Side-chain edits in a minibinder against ClpS

The target is the ATP-dependent Clp protease adapter protein ClpS from a Caldilineaceae bacterium.

Target sequence: MVERMDVETFLSVAMNQDDPAAAVTVPGPDIATADPEVVTDRPPADVTAPLYKVLIHNDDVTPLDYVIRILRRIFMLSQELAEHVAETAHNEEVAIVVIRPRPEAEKLVGAARLQSRADGYPLTFSLEPDE

Starting minibinder: GREAAKEAIRRLIEPYVRGVPGRTPAWPRIVERFVEENLRLLERLGLPPERVLPVLLRNPALARAFGELFADPEAVNFFAQFLDILSYPRRRAQ

Co-folded model of the target and the binder:
Amino acid sequence: MVERMDVETFLSVAMNQDDPAAAVTVPGPDIATADPEVVTDRPPADVTAPLYKVLIHNDDVTPLDYVIRILRRIFMLSQELAEHVAETAHNEEVAIVVIRPRPEAEKLVGAARLQSRADGYPLTFSLEPDE
Amino acid sequence: GREAAKEAIRRLIEPYVRGVPGRTPAWPRIVERFVEENLRLLERLGLPPERVLPVLLRNPALARAFGELFADPEAVNFFAQFLDILSYPRRRAQ
């Protein structure tokens, strides 16, 4: 029951379309990545940091079920979203996985590359700015 | 009724869903999961979907904060990822 955003405050903002609530300008507590082992449930990173799209690319070697496992284990996608992303990459050559600040996106991609290479697969990821 | 509320949610998200590449077999189930879970949350909060969802769809940071109201961490992640997928095709600059 930690103070996630007050529901009434959130709804007040959401129902007032003239107030862009996400204009968080506070360069708030810089607690990003002080402990890289910590699960992502830490307080949110600086919301003003530039975001990057993590893209996964099709290849004809990596089995689909392996891609799904990487997406679930490293990117923490639900089973059905991992299936969707993997199949989209297969059918469309590329799919969006997540959108994260660059340091986090790089860590996720690095972990996924390292694991896939250790498992003998050429699974490929790229980053592009989320504008 | 409830079916009408689900249909309203589907209609509200349709322009965003239409922009997503790929027609995977899982996609209809994913969309329906989003519809159902958002309806349940909005019903629990006493909020009309037709007033809330348009704001969330235009404001990703608010939408992510809203998604944290799901009790199940897996549902929170599902919501966040669904929004990431919806934003990808149309968020490139220019």
């Amino acid at each position: 029951m930690v103070e996630r955003m007050d529901v009434e405050t959130f709804l007040s903002v959401a129902m007032n379309q003239d107030d862009p609530a996400a204009a968080v300008t506070v360069p708030g507590p810089d607690i990003a990545t002080a402990d890289p082992e910590v699960v992502t449930d830490r307080p949110p990173a600086d919301v003003t940091a530039p975001l990057y799209k993590v893209l996964i690319h099709n290849d004809d070697v990596t089995p689909l079920d392996y891609v799904i496992r990487i997406l679930r284990r490293i990117f923490m996608l639900s089973q059905e979203l991992a299936e969707h992303v993997a199949e989209t990459a297969h059918n469309e050559e590329v799919a969006i996985v997540v959108i994260r600040p660059r340091p986090e996106a790089e860590k996720l991609v690095g972990a996924a590359r390292l694991q896939s290479r250790a498992d003998g697969y050429p699974l490929t990821f790229s980053l592009e700015p989320d504008e | 009724g409830r079916e009408a509320a689900k249909e309203a949610i589907r209609r509200l998200i349709e322009p965003y869903v239409r922009g997503v590449p790929g027609r995977t077999p899982a996609w209809p189930r994913i969309v329906e999961r989003f519809v159902e879970e958002n309806l349940r949350l909005l019903e629990r909060l006493g909020l009309p979907p037709e007033r809330v969802l348009p704001v969330l769809l235009r404001n990703p940071a608010l939408a992510r904060a809203f998604g944290e109201l799901f009790a199940d961490p897996e549902a929170v992640n599902f919501f966040a990822q669904f929004l990431d997928i919806l934003s990808y095709p149309r968020r490139r600059a220019q």

All structures and effects on binding described here are computed, not measured, and may be mistaken.

The first variant combines P21D, F66N and F78Y, and is predicted to bind much more weakly than the starting design, which remains the template. In that template, the binder's F66 rests on the target's F10 and its F78 on the target's L81, while loop residue P21 only grazes the target. Asparagine and the tyrosine hydroxyl bring polar groups to these nonpolar contacts, a plausible cost. The variant has no reliably modelled pose, however, and the edits cannot be judged separately.

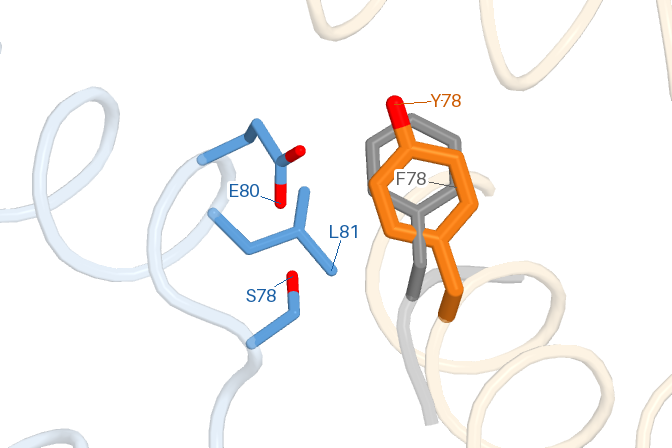
F78Y beside target S78, E80 and L81, with the old side chain in gray, the new one in orange and target residues in blue. Here and below, any dashes link polar atoms that lie close in one sampled model; the text follows the consensus of the predictions, so the two can differ.

R58V with R64S ranks far lower than the template and yields no dependable pose. Binder R58, in helix 3, has no lasting contact with the target, and R64, in helix 4, only brushes target I99. Losing two positive charges could matter against an acidic protein, but the contacts do not explain the result.

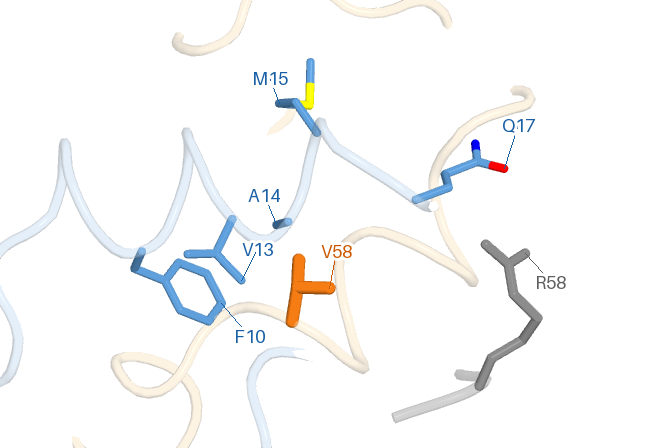
R58V laid onto the template's pose, with target F10, A14, M15 and Q17.

R51E, V52G and N77D together are predicted to be strongly deleterious, and the binder's placement becomes uncertain. In the template, R51 of helix 3 lies against target M15, with V52 at the edge of that contact, and N77 skims target M76. Glutamate offers a shorter aliphatic stretch than arginine, and glycine tends to destabilize helices, so the support for M15 may suffer.

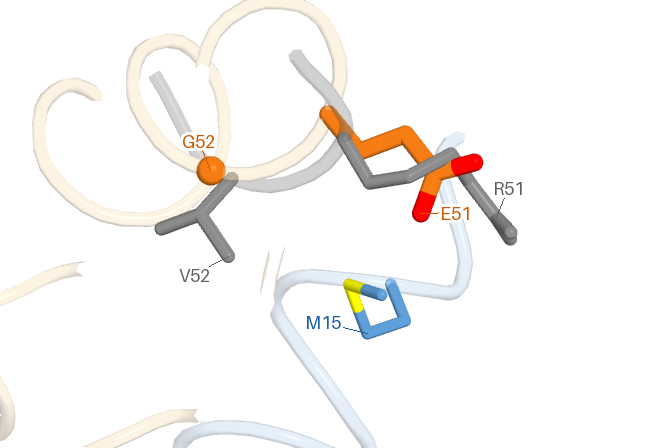
R51E and V52G laid onto the template's pose, with target M15.

The pair E74G and R91E is computed to be highly unfavorable, with no trustworthy pose. Both sit in the binder's helix 5, where E74 lightly touches target S78 and R91 forms a salt bridge with target D130. In this arrangement, reversing the charge would turn attraction into repulsion, although the glycine could also be responsible by loosening the helix.

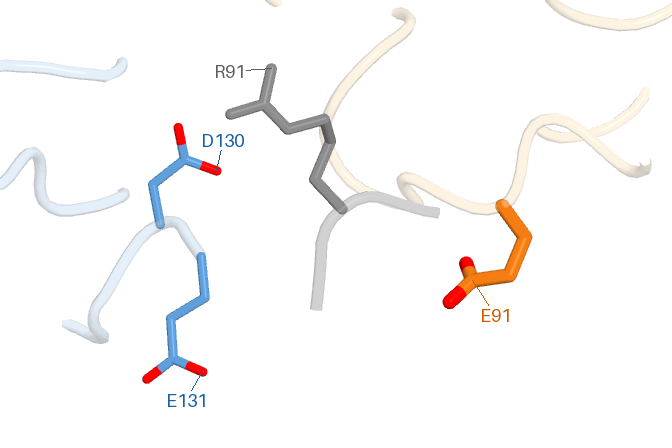
R91E laid onto the template's pose, with target D130 and E131.

With R58Y and S87Y, the binder is predicted to bind far more weakly. Its R58 has no steady partner, and S87 in helix 5 just reaches target I99. A tyrosine ring may not fit where serine did, but without a reliable pose that remains conjecture.

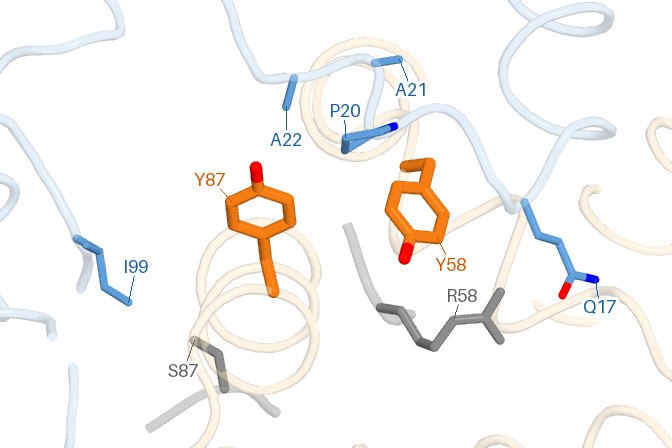
R58Y and S87Y laid onto the template's pose, with target Q17, P20, A21 and I99.

A variant carrying L45P, F66L and Q81T ranks much lower, and its pose is unresolved. Proline is likely to disturb helix 2, where L45 lies near target V7. Leucine removes the aromatic ring that meets target F10, and the short, branched threonine may fail to span the distance over which binder Q81 contacts target L77 and L81. Any of these could account for the loss.

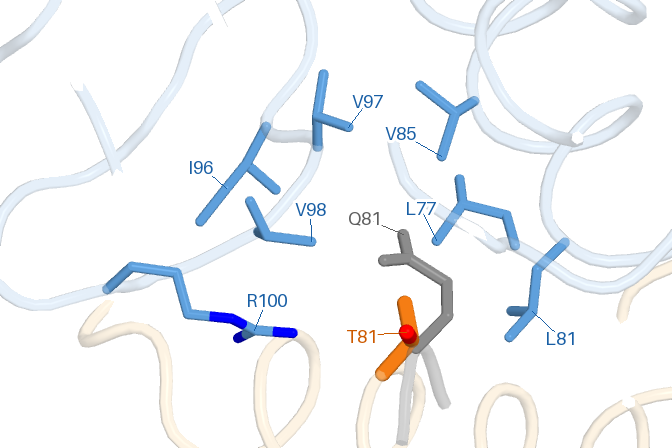
Q81T with target L77, L81, V98 and R100.

A26L with A93V is predicted to be deleterious and gives no secure pose. Binder A26, in helix 2, sits at the margin of target E80 and E83, while A93 makes no lasting contact. Leucine may crowd these acidic side chains without offering them a polar partner.

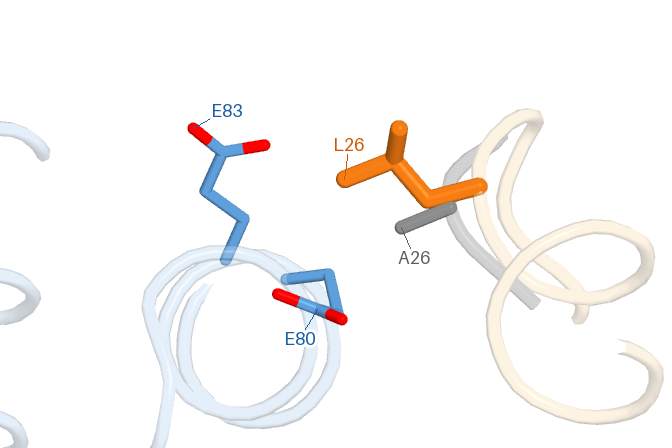
A26L with target E80 and E83.

The combination of T24S, R29F and F78D is computed to be very unfavorable, again without a dependable pose. In the template, binder T24 hydrogen-bonds to target H84 and leans on H84 and E87, R29 pairs with target E83, and F78 covers target L81. The edits trim a methyl group, abolish a salt bridge and put a charge against a leucine, all along one target helix. The last two look the most disruptive chemically, though neither is tested alone.

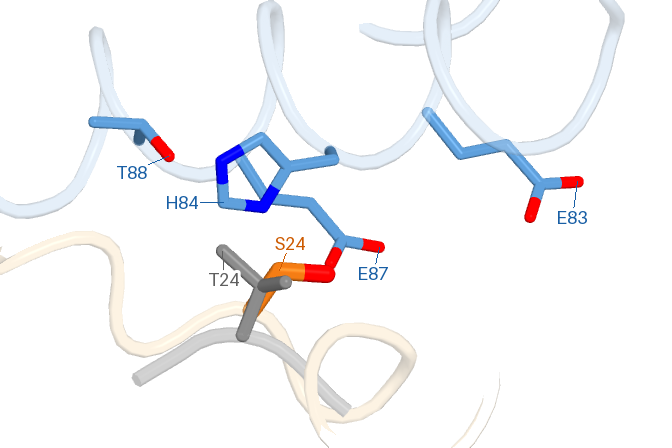
T24S laid onto the template's pose, with target E83, H84, E87 and T88.

The single edit G22S is predicted to bind more tightly, and this variant becomes the template. The glycine, in a binder loop, grazes target E92. The serine instead lies against target T88, hydrogen-bonds to N91 and brushes H84 as the binder shifts position. Serine adds a hydroxyl and restricts the backbone more than glycine does, and either property may help seat the loop.

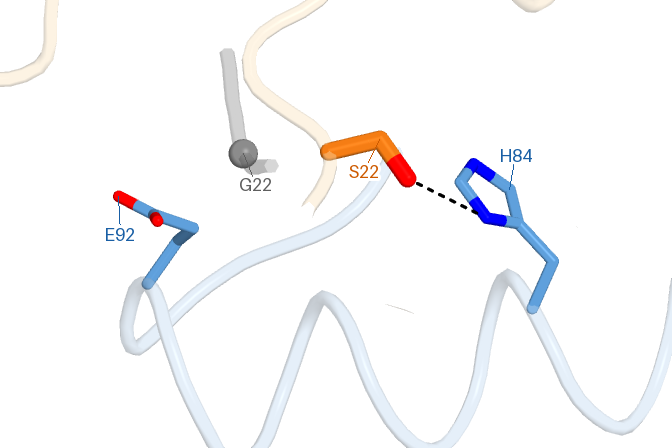
G22S with target H84 and E92.

L69A alone ranks far below the new template and has no reliable pose. Binder L69, in helix 4, contacts target V7 in the starting design but has no steady partner in the shifted pose. Its contacts therefore do not account for the drop.

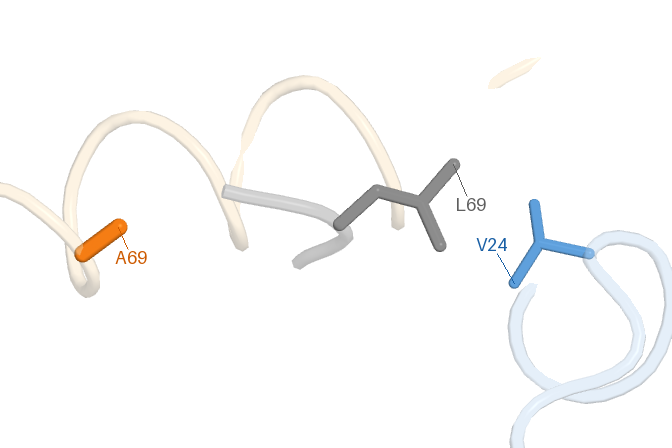
L69A laid onto the template's pose, with target V24.

N38T, L69A and R91E together are predicted to be beneficial, and all three are carried into the template. None of these binder positions holds a steady target contact before or after, so the gain has no evident source at the interface. R91 has already lost its bridge to target D130, which may make the charge reversal easier to accept here. Since L69A is unfavorable alone, its effect appears to depend on the accompanying edits.

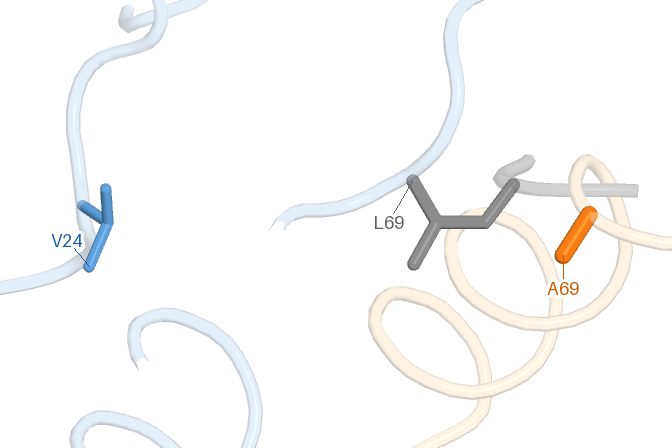
L69A with target V24.

T24S with P89Y ranks higher and supplies the next template. Serine gives up threonine's hydrogen bond to target H84 and only skims H84 and E87. Y89, replacing a proline in helix 5 that has no steady contact, lightly touches target T88, V94, A95 and I96. The pose moves: binder P21 takes over from S22 against target T88, S22 loses its bond to target N91, Q81 gains target V98, and R92 leaves the like-charged target K53. Because position 24 loses contact, the tyrosine or the removal of a helical proline is the likelier source of the gain, but neither edit is isolated.

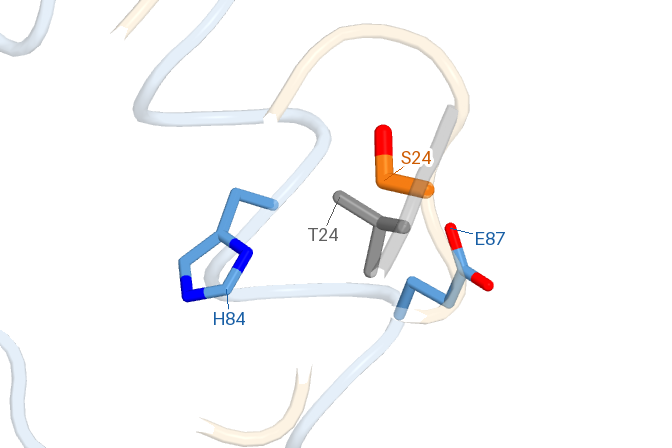
T24S with target H84 and E87, the old binder laid onto the new pose.

R23W is predicted to bind more weakly, so the arginine stays. In the binder's loop, R23 rests on target N91, and tryptophan keeps that contact while also packing against and hydrogen-bonding to target E92. Added contact is thus no assurance of improvement. A flexible cation may suit this polar, acidic edge better than a bulky ring does.

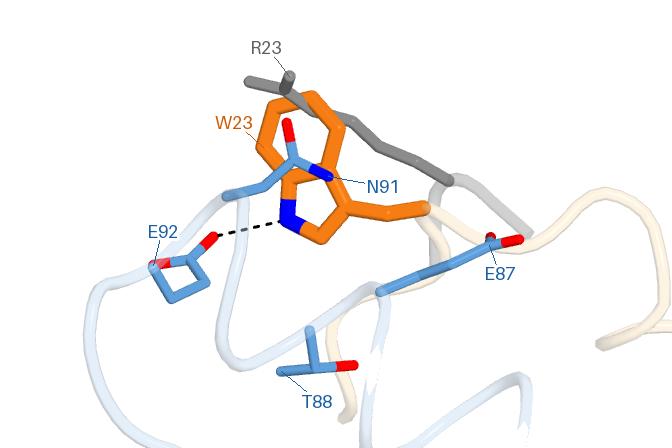
R23W with target E87, T88, N91 and E92.

The edits E50R, E74S and Y89G are computed to be unfavorable together and are not kept. Binder position 50 has no steady contact in either form, S74 loses the light touch on target S78, and G89 loses those around target V94 to I96. The pose shifts, and new contacts, including a salt bridge from binder R64 to target E104, come at the expense of P21 on target T88 and Q81 on target V98. Glycine may also weaken helix 5.

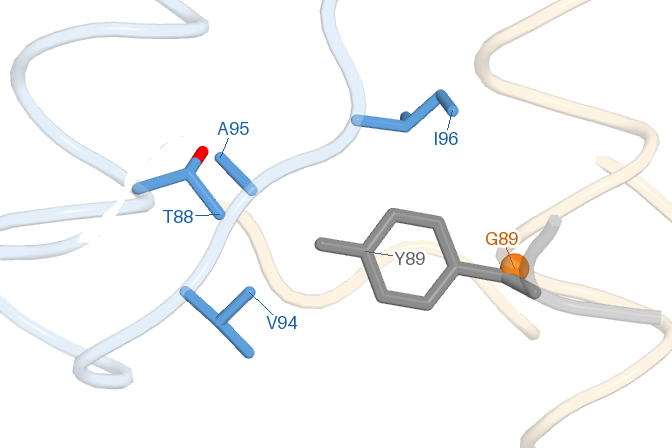
Y89G with target T88, V94, A95 and I96.

Q81F with R92S ranks below the template, which is retained. Binder Q81 hydrogen-bonds to the backbone of target F75 while lying against L77 and V98. Phenylalanine extends the packing to target M76 and L81 but cannot make that bond, and the binder shifts toward target F10, A14 and M15. Position 92 has no steady contact either way. Leaving a backbone group without its partner may cost more than the added packing returns, although R92S could contribute.

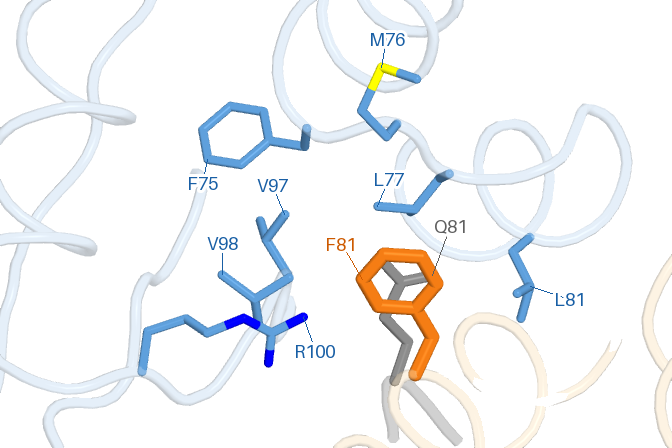
Q81F with target F75, M76, L77, L81 and V98.

A variant with R11E, S24T and V76A is predicted to bind more tightly and replaces the template. Threonine restores the hydrogen bond to target H84 and the packing on H84 and E87, while binder positions 11 and 76 make no steady contact. In the adjusted pose, S22 displaces P21 at target T88, P60 meets target L51, and L62 meets target A14. Threonine's methyl group may help position its hydroxyl, though the other two edits could act indirectly.

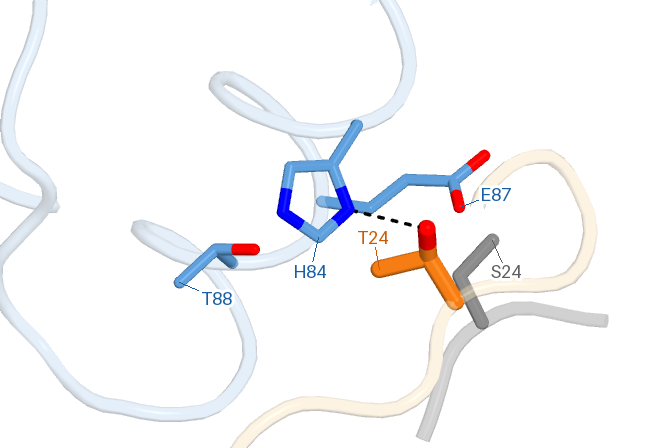
S24T with target H84, E87 and T88.

This last variant is the best overall and ranks far higher than the starting design, with a confidently predicted interface. It carries R11E, G22S, N38T, L69A, V76A, P89Y and R91E.

Final minibinder: GREAAKEAIRELIEPYVRGVPSRTPAWPRIVERFVEETLRLLERLGLPPERVLPVLLRNPALARAFGEAFADPEAANFFAQFLDILSYYRERAQ

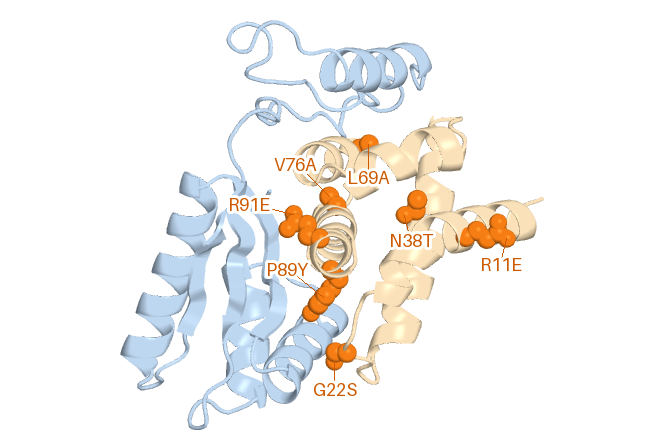
The final complex, with the target in pale blue, the binder in pale orange and side chains that differ from the start as orange spheres.

The predictions favor a binder that engages three regions of ClpS. Along the target helix from E80 to T88, they favor small hydroxyl-bearing residues at binder positions 22 and 24, with serine the only edit beneficial on its own and threonine making fuller contact with target H84. Binder W27, I30 and F78 provide nonpolar cover for target H84 and L81, and R33 supplies a positive charge for target E80. Around target V7, F10 and A14, the modelled interface uses hydrophobic side chains at binder positions 45, 47, 62 and 66.

At the target's strands, the favored design uses binder Q81 to combine packing with a hydrogen bond to the nearby F75 backbone, and D84 to pair with target R100 and the I99 backbone. Binder I85 and Y88 cover target I96, with Y88 also reaching K53 and L55. Binder E91 pairs with target K53 but lies near D130, so the preferred charge there probably depends on the pose.

The predictions disfavor tryptophan at binder position 23. Less certainly, because these edits come in groups, they argue against replacing F66, F78 or Q81, removing R58, and introducing glycine or proline into the helices. Even a position without steady contact can matter, so each edit is best judged in the template that will carry it.